# Side-chain replacements in a minibinder against an acyl-CoA thioesterase

Target, an acyl-CoA thioesterase from a Pyrinomonadaceae bacterium: MIETEMNLPIRPYDVDVAGIVSNIVYVRWLEDLRMELFSTRLAPKVSGSRELMTVVARTEINYRKSLRFYDQCTGRVRVVEIGRTSLTLDASFVNLSGETVADARQINVHIDITTGRPSSLPDDLRVLFEQG

Starting binder, 79 residues: QSFEEALEKFLEKNKEDENYFEQDIELARFLFAYIKKAKSNGNVDEAIEVLDDWLDVFKEHGDEDLVEMAKAMIEILEQ

Structure prediction before any mutation:
């Protein structure tokens, strides 16, 4: 299983005047989780020292419960699908009570940074996903 | 120019979907930068190839607004 989790601190500037975490904060948290997953689990160093360069092609977020400034949030992210050029992530955001406050699905597309074109994902990544 | 108009049309159409809007803006701006660079270098064929590759990706994932944007940009380049 290709997955990770991290504590997601709630900062004073993450909340609106009512003290509720703004929807945009979840988008930034999803980016933080993606970077954590890529750096710790998907690092392409075994594939010839190349970094896996991706752009986000689609994000869907469901906002289920509010988070307030004094709440705690744990983010979890995992790879759920690998296509030829795309990597699909599922994420969940969980409060201290164990309730899912939001969940997300994100499609990342591997690119050749010099041309901007979609590029096939490394075979090493495909093998890693299938093993576990 | 015409590319800027296609991008603005896409942004206007999608501004009410806050979550979808942000994601698509980032991708649209990424593509715009690469296509603009290719056009300024005189590589219109390269710009069309990049858009065609991405058009296939957008169709696969069912993102109709990005499909429309990519098609509009291709039409502009083919003039």
């Amino acid at each position: 299983m290709i997955e990770t989790e991290m504590n997601l601190p709630i900062r004073p500037y993450d909340v609106d005047v009512a003290g509720i975490v703004s929807n945009i904060v979840y988008v930034r948290w999803l980016e933080d989780l993606r970077m954590e997953l890529f750096s710790t689990r998907l690092a392409p160093k075994v594939s010839g020292s190349r970094e896996l360069m991706t752009v986000v092609a689609r994000t869907e977020i469901n906002y289920r419960k509010s988070l307030r400034f004094y709440d705690q949030c744990t983010g979890r992210v995992r790879v759920v699908e690998i296509g030829r050029t795309s990597l699909t992530l599922d994420a969940s955001f969980v409060n201290l009570s164990g309730e899912t406050v939001a969940d997300a699905r994100q499609i990342n597309v591997h690119i050749d940074i010099t041309t901007g074109r979609p590029s096939s994902l490394p075979d090493d990544l495909r093998v890693l996903f299938e093993q576990g | 120019q015409s590319f800027e108009e296609a991008l603005e049309k896409f942004l206007e159409k999608n501004k009410e979907d806050e979550n979808y809007f942000e994601q698509d803006i980032e991708l649209a701006r990424f593509l715009f930068a690469y296509i603009k660079k290719a056009k300024s270098n005189g590589n219109v064929d390269e710009a069309i190839e990049v858009l065609d590759d991405w058009l296939d990706v957008f169709k696969e994932h069912g993102d109709e607004d990005l499909v429309e944007m990519a098609k509009a940009m291709i039409e502009i380049l083919e003039q």

The site spans several target strands and neighbouring loops. Initially, the binder's helices 2 and 3 cover a largely nonpolar patch that includes target V55, A57, V109, I111 and P118, while binder E49 and D53 form salt bridges with target R117.

All structures and binding effects here are computed from models of the interface, not measured.

## L27I + D53N

With L27I + D53N, is binding to the target tightened or loosened?

Prediction: Loosened, by the look of it.

In the starting binder, L27 in helix 2 rests on target V55 and A57, and D53 in helix 3 pairs with target R117. The replacements move a side-chain branch toward the backbone and remove a charge. No reliable binding arrangement emerges, so the cause is unclear. The starting design stays.

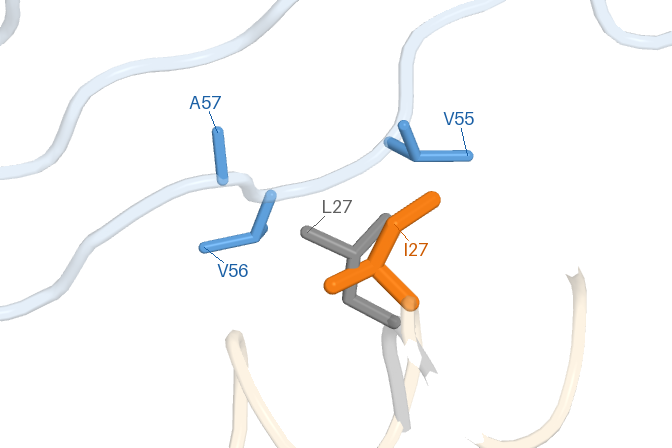
L27I overlaid on the earlier pose near target V55, V56 and A57, with the old side chain gray, the new one orange and target residues blue. These views use one predicted model apiece and draw its polar contacts as dashes; the text goes by what most predictions agree on, which may be fewer bonds.

## N19K + L27F + L66E

Does N19K + L27F + L66E bind less well than the best design so far?

Prediction: No, it binds better.

Binder F27 meets target V55 and A57 as leucine did, but with a broader nonpolar face that may cover them better. Binder K19, in the first loop, brings a like charge near target R58, while E66 in helix 4 only grazes that arginine. Credit cannot be divided, and all three carry forward.

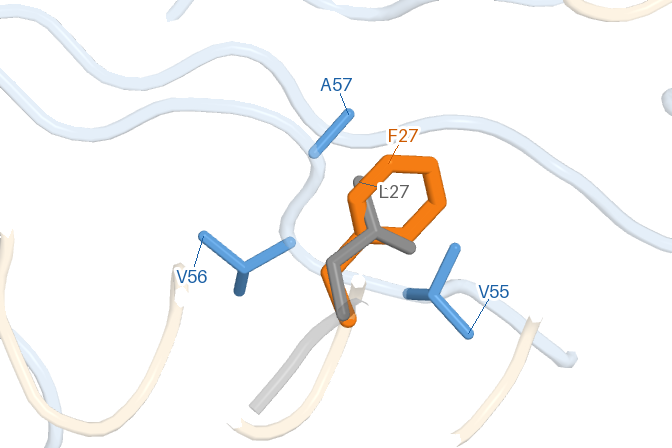
L27F beside target V55, V56 and A57.

## F21T + Y34L

Does F21T + Y34L show enhanced affinity over the best design so far?

Prediction: Yes, enhanced.

In the binder's first loop, T21 retains contact with target T59 and I61 but lets go of V27. In helix 2, L34 still touches target G116, giving up tyrosine's contact with T115 and its hydrogen bond to the I113 backbone. These losses do not explain the gain. Both replacements are kept.

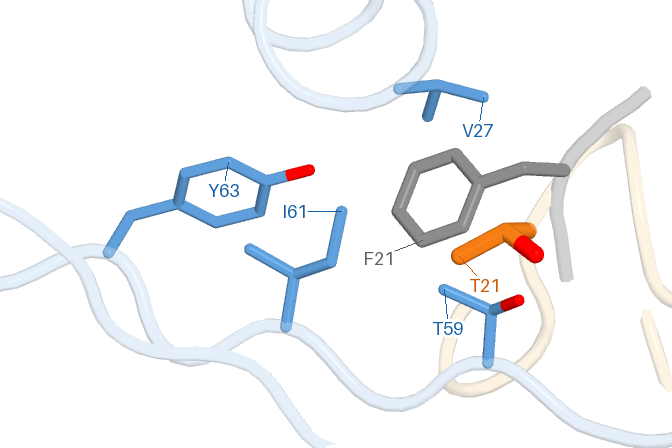
F21T with target V27, T59, I61 and Y63.

## F27L + H61T + E66F

Does F27L + H61T + E66F tighten or loosen binding?

Prediction: It appears to loosen it.

Binder L27 touches target A57 but misses V55. In helix 3, T61 stays against target I107 without histidine's hydrogen bond to S86. Binder F66 finds no lasting partner, and binder Y20 and D24 lose hold of target R58. Any of these could contribute, and the set is dropped.

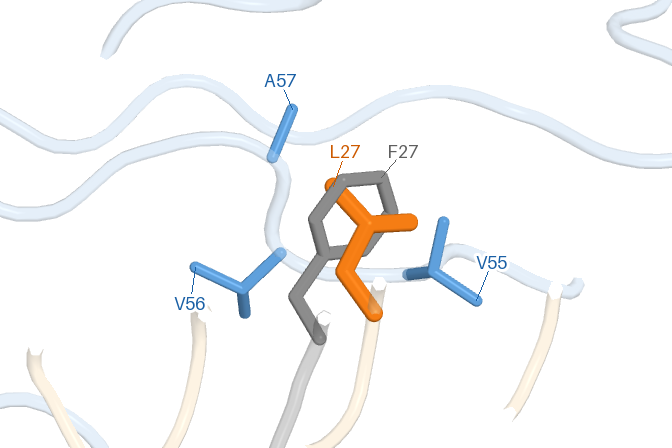
F27L near target V55, V56 and A57.

## F30W

Does the F30W variant bind less well than the best design so far?

Prediction: No, better.

From the binder's helix 2, tryptophan preserves phenylalanine's contacts with target V55 and I111 and also reaches G116. The larger ring probably covers this nonpolar patch more fully. W30 earns its place unaided and carries forward.

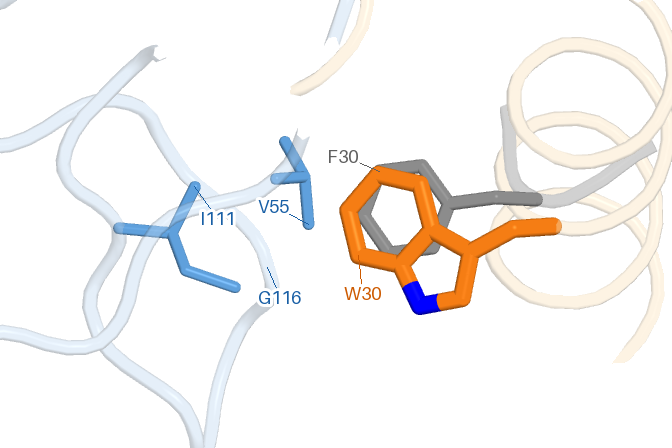
F30W with target V55, I111 and G116.

## T21S + L34F

Is affinity enhanced in the T21S + L34F variant?

Prediction: No, greatly diminished.

Lacking threonine's methyl group, binder S21 only brushes target T59. Binder F34 extends beyond target G116 to T114 and T115, yet this wider contact does not rescue the pair. Lost packing at 21 or awkward bulk at 34 could be responsible. Neither is kept.

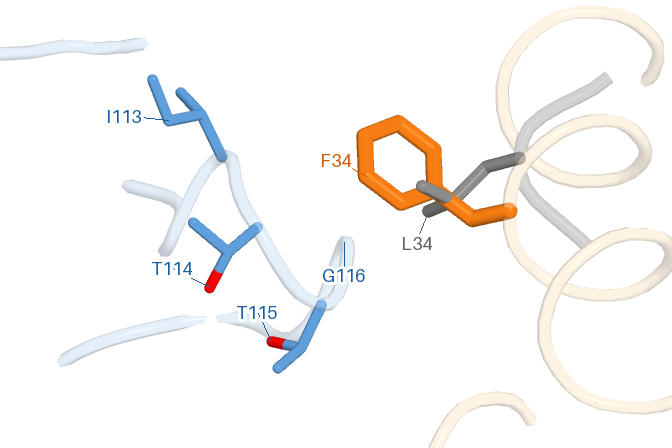
L34F alongside target I113 through G116.

## E22L + Q23F + D63A

With E22L + Q23F + D63A, is binding tighter or looser?

Prediction: Looser, it seems.

In helix 2, binder L22 touches target I24 as glutamate did. Binder F23 lies against target V27, V56 and T59 but cannot make glutamine's hydrogen bonds to T59 and Q106. Binder D63, in the loop after helix 3, loses its salt bridge to target R58, as does D24. Extra nonpolar contact apparently fails to repay the polar losses, so the set is discarded.

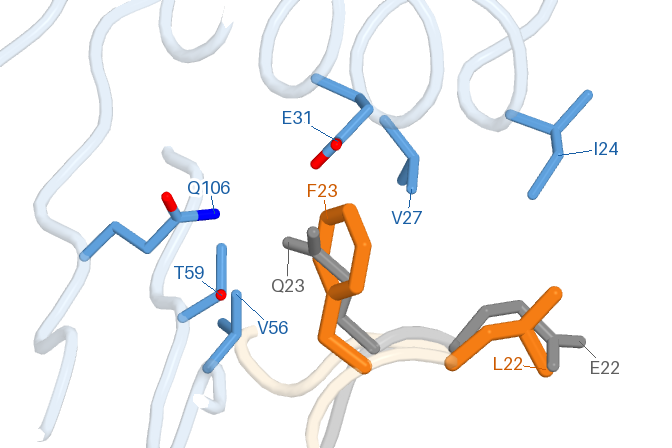
Q23F and E22L among target I24, V27, E31, V56, T59 and Q106.

## E22Y

Does E22Y bind less well than the best design so far?

Prediction: No, about as well.

Binder Y22 keeps glutamate's contact with target I24 and adds V27. Covering more of this target helix seems to bring little benefit, and E22 stays.

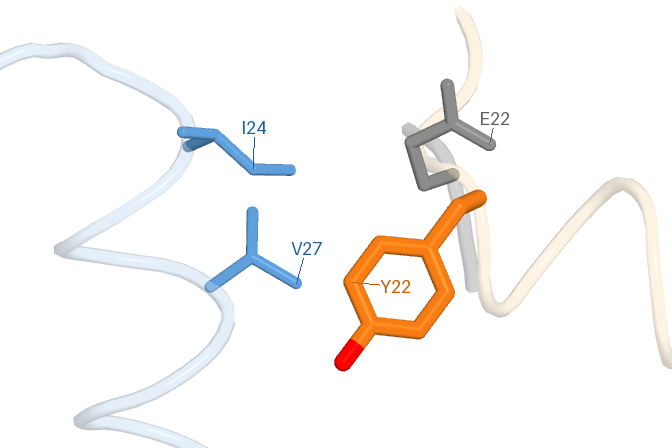
E22Y next to target I24 and V27.

## L34M + D63P

Does L34M + D63P enhance affinity?

Prediction: No, it diminishes it.

The longer, more flexible binder M34 touches target T115 instead of G116. Binder P63 contacts target R58 but cannot form a salt bridge, although binder D65 picks one up. Altered packing or proline's backbone constraint may be the cost. Both replacements are dropped.

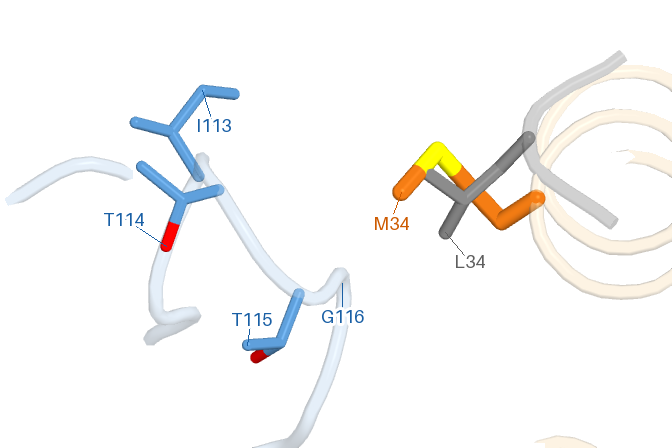
L34M alongside target I113 through G116.

## N14E + Y20A + D24N

With N14E + Y20A + D24N, is binding tightened or loosened?

Prediction: Tightened, by the look of it.

Position 14 in the binder's helix 1 had no consistent partner, but as glutamate it pairs with target R58. Shrinking loop residue Y20 largely removes its contact with that arginine. Binder N24 in helix 2 gives up aspartate's salt bridge to R58 while still hydrogen-bonding to the target's T59 backbone.

Binder D17 now pairs with R58 too, despite nearing the like charge of target E60, and binder K19 settles against E60. The gain may come from this rearrangement as a whole. All three carry forward.

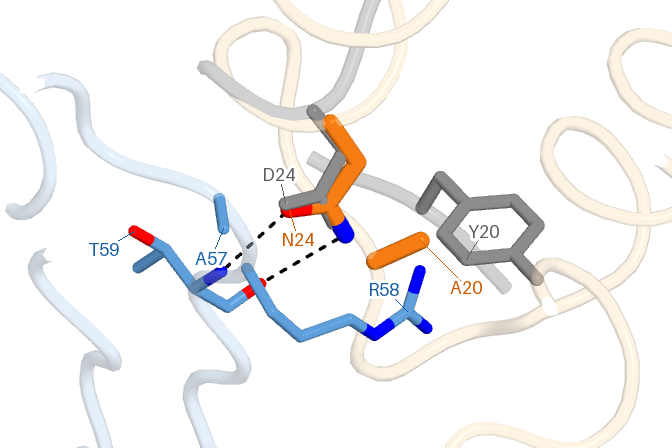
D24N and Y20A near target A57, R58 and T59.

## F27Y

Does the F27Y variant bind less well than the best design so far?

Prediction: Yes, far less well.

With just a hydroxyl added, the binder shifts on the target. Its Y27 leaves target A57, touches V55, I111 and G116, and hydrogen-bonds to the G116 backbone. Binder E14 and D17 lose their salt bridges to target R58. The original nonpolar seat probably has no place for a hydroxyl. F27 stays.

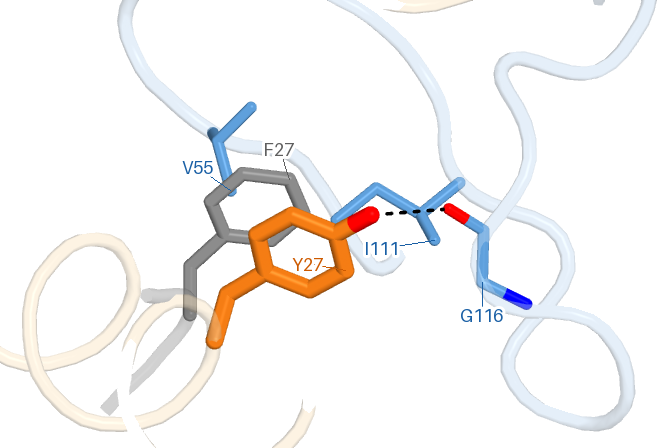
F27Y with target V55, I111 and G116, the old binder superimposed on the new pose.

## D17N + N24T + D63L

Does D17N + N24T + D63L show enhanced affinity?

Prediction: No, comparable.

Binder loop residue 17 trades its salt bridge with target R58 for a hydrogen bond to E60, removing a like-charge encounter. Binder T24 preserves asparagine's contacts with target R58 and the T59 backbone. Binder L63 settles on target I107, which aspartate only skimmed. Gains and losses may cancel, and the best design so far stands.

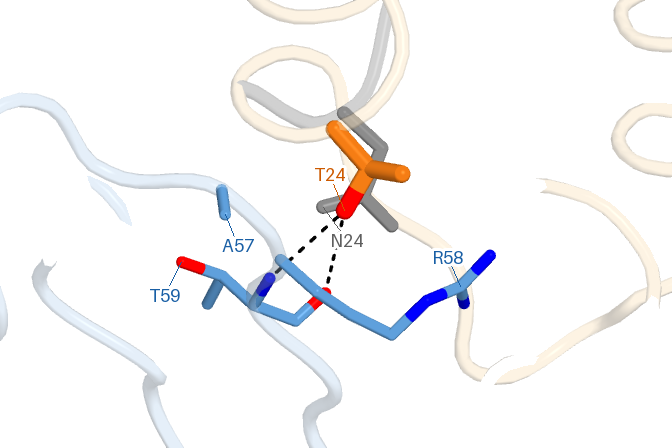
N24T beside target A57, R58 and T59.

## W54F

Does W54F tighten or loosen binding?

Prediction: It appears to loosen it.

In the binder's helix 3, W54 spans target V55, V109, I111 and P118 and hydrogen-bonds to the G116 backbone. Phenylalanine, smaller and without a ring NH, keeps only V109 and P118. Tryptophan's size and hydrogen bond both plausibly matter, and W54 stays.

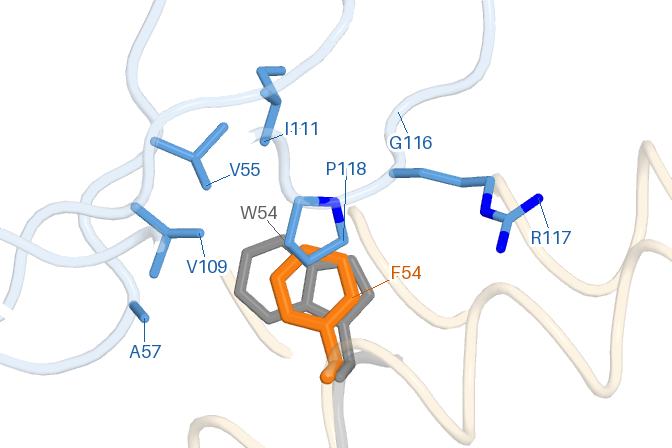
W54F among target V55, A57, V109, I111, G116, R117 and P118.

## K19N + T21Y + H61N

Does K19N + T21Y + H61N bind less well than the best design so far?

Prediction: Yes, less well.

Binder K19 lies along target E60 and N62, its backbone hydrogen-bonded to that of I61, whereas asparagine makes only glancing contact. Binder Y21 loses threonine's packing and its bond to the target's T59 backbone. Binder N61 preserves histidine's contacts with target S86 and I107, so the loop is the likelier culprit. None is kept.

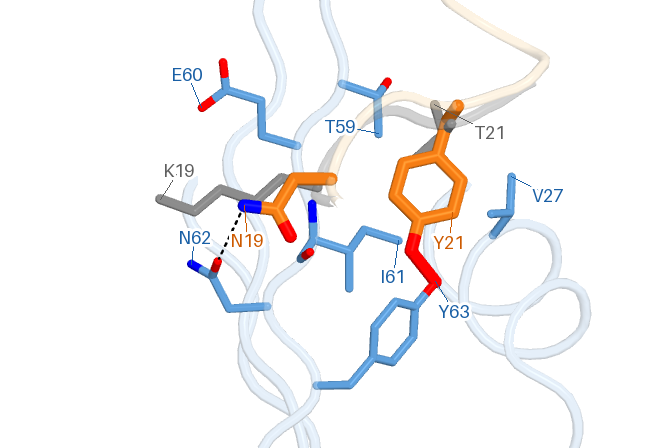
K19N and T21Y near target V27 and T59 through Y63.

## N24S + D53R + H61W

Is affinity enhanced with N24S + D53R + H61W?

Prediction: No, sharply diminished.

The model finds no dependable placement, so explanations are tentative. Binder R53 could repel target R117, which aspartate attracted. Binder W61 might crowd target S86 and I107, and S24 might fall short of the target's T59 backbone. The set is dropped.

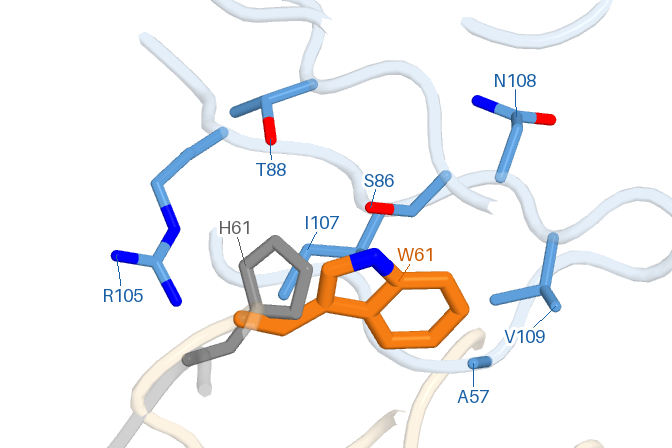
H61W overlaid on the earlier pose near target S86, T88, I107 and V109.

## A20V + W54M + D63G

With A20V + W54M + D63G, is binding tighter or looser?

Prediction: Much looser, it seems.

This complex also cannot be placed with confidence. Binder A20 and D63 had only marginal contacts, so suspicion falls on W54: methionine lacks its broad ring and the NH to bond with target G116. The loop replacements could contribute too, and all three are discarded.

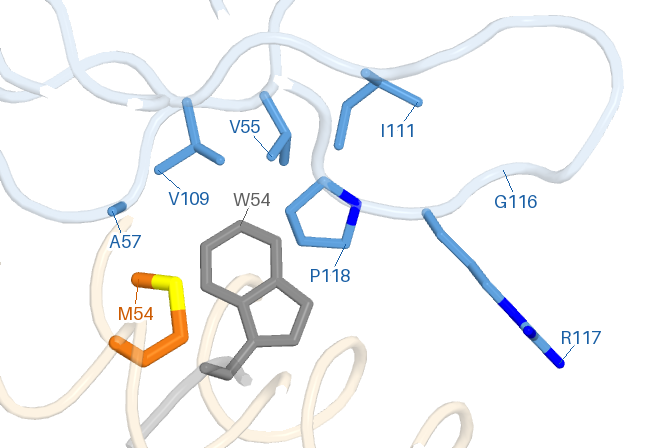
W54M with target V55, V109, I111, G116 and P118.

## K19R + D53L + E66D

Does K19R + D53L + E66D bind less well than the best design so far?

Prediction: No, about as well.

Binder R19 keeps the backbone bond to target I61 and adds a salt bridge to E60. Binder L53 touches target R117 and P118 without a salt bridge, suggesting that this charge is dispensable here. Binder D66 pairs with target R58 as glutamate did, while binder D63 takes over from D17 there. The set is not adopted.

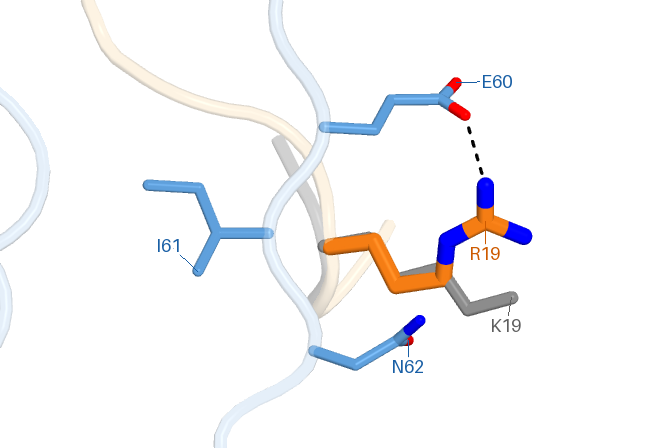
K19R beside target E60, I61 and N62.

## The resulting design

The best design overall carries N14E + N19K + Y20A + F21T + D24N + L27F + F30W + Y34L + L66E. It is predicted to bind far better than the starting design, with a confidently modelled interface.

Final binder: QSFEEALEKFLEKEKEDEKATEQNIEFARWLFALIKKAKSNGNVDEAIEVLDDWLDVFKEHGDEDEVEMAKAMIEILEQ

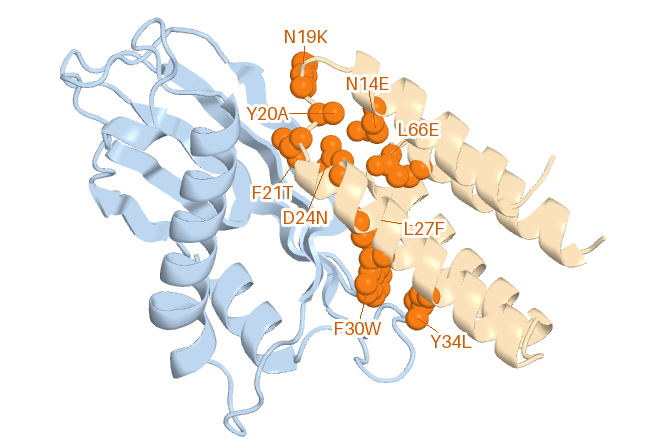
The final complex, with the target pale blue, the binder pale orange and side chains that differ from the start as orange spheres.

## What this target wants from a binder

The predictions favor an aromatic centre over target V55, A57, V109, I111 and P118, made of binder F27, W30 and W54. Single replacements support each: tryptophan beats phenylalanine at 30 and 54, and a hydroxyl at 27 is costly.

The remaining preferences are less certain, because they come from combined replacements. Along target R58 to N62, the predictions favor a long basic residue at binder 19, compact threonine at 21, and hydrogen-bonding side chains at 23 and 24. Acidic residues, such as binder E14, D17 and E66, suit target R58, though the exact partners can vary. Binder L34 sits against target G116, H61 against S86 and I107, and E49 and D53 against R117.

The models argue against tyrosine at 27 and smaller residues at 54, and more tentatively against aromatics at 21, 23 or 34 and a positive charge facing target R117. Extra contact alone does not reliably improve predicted binding.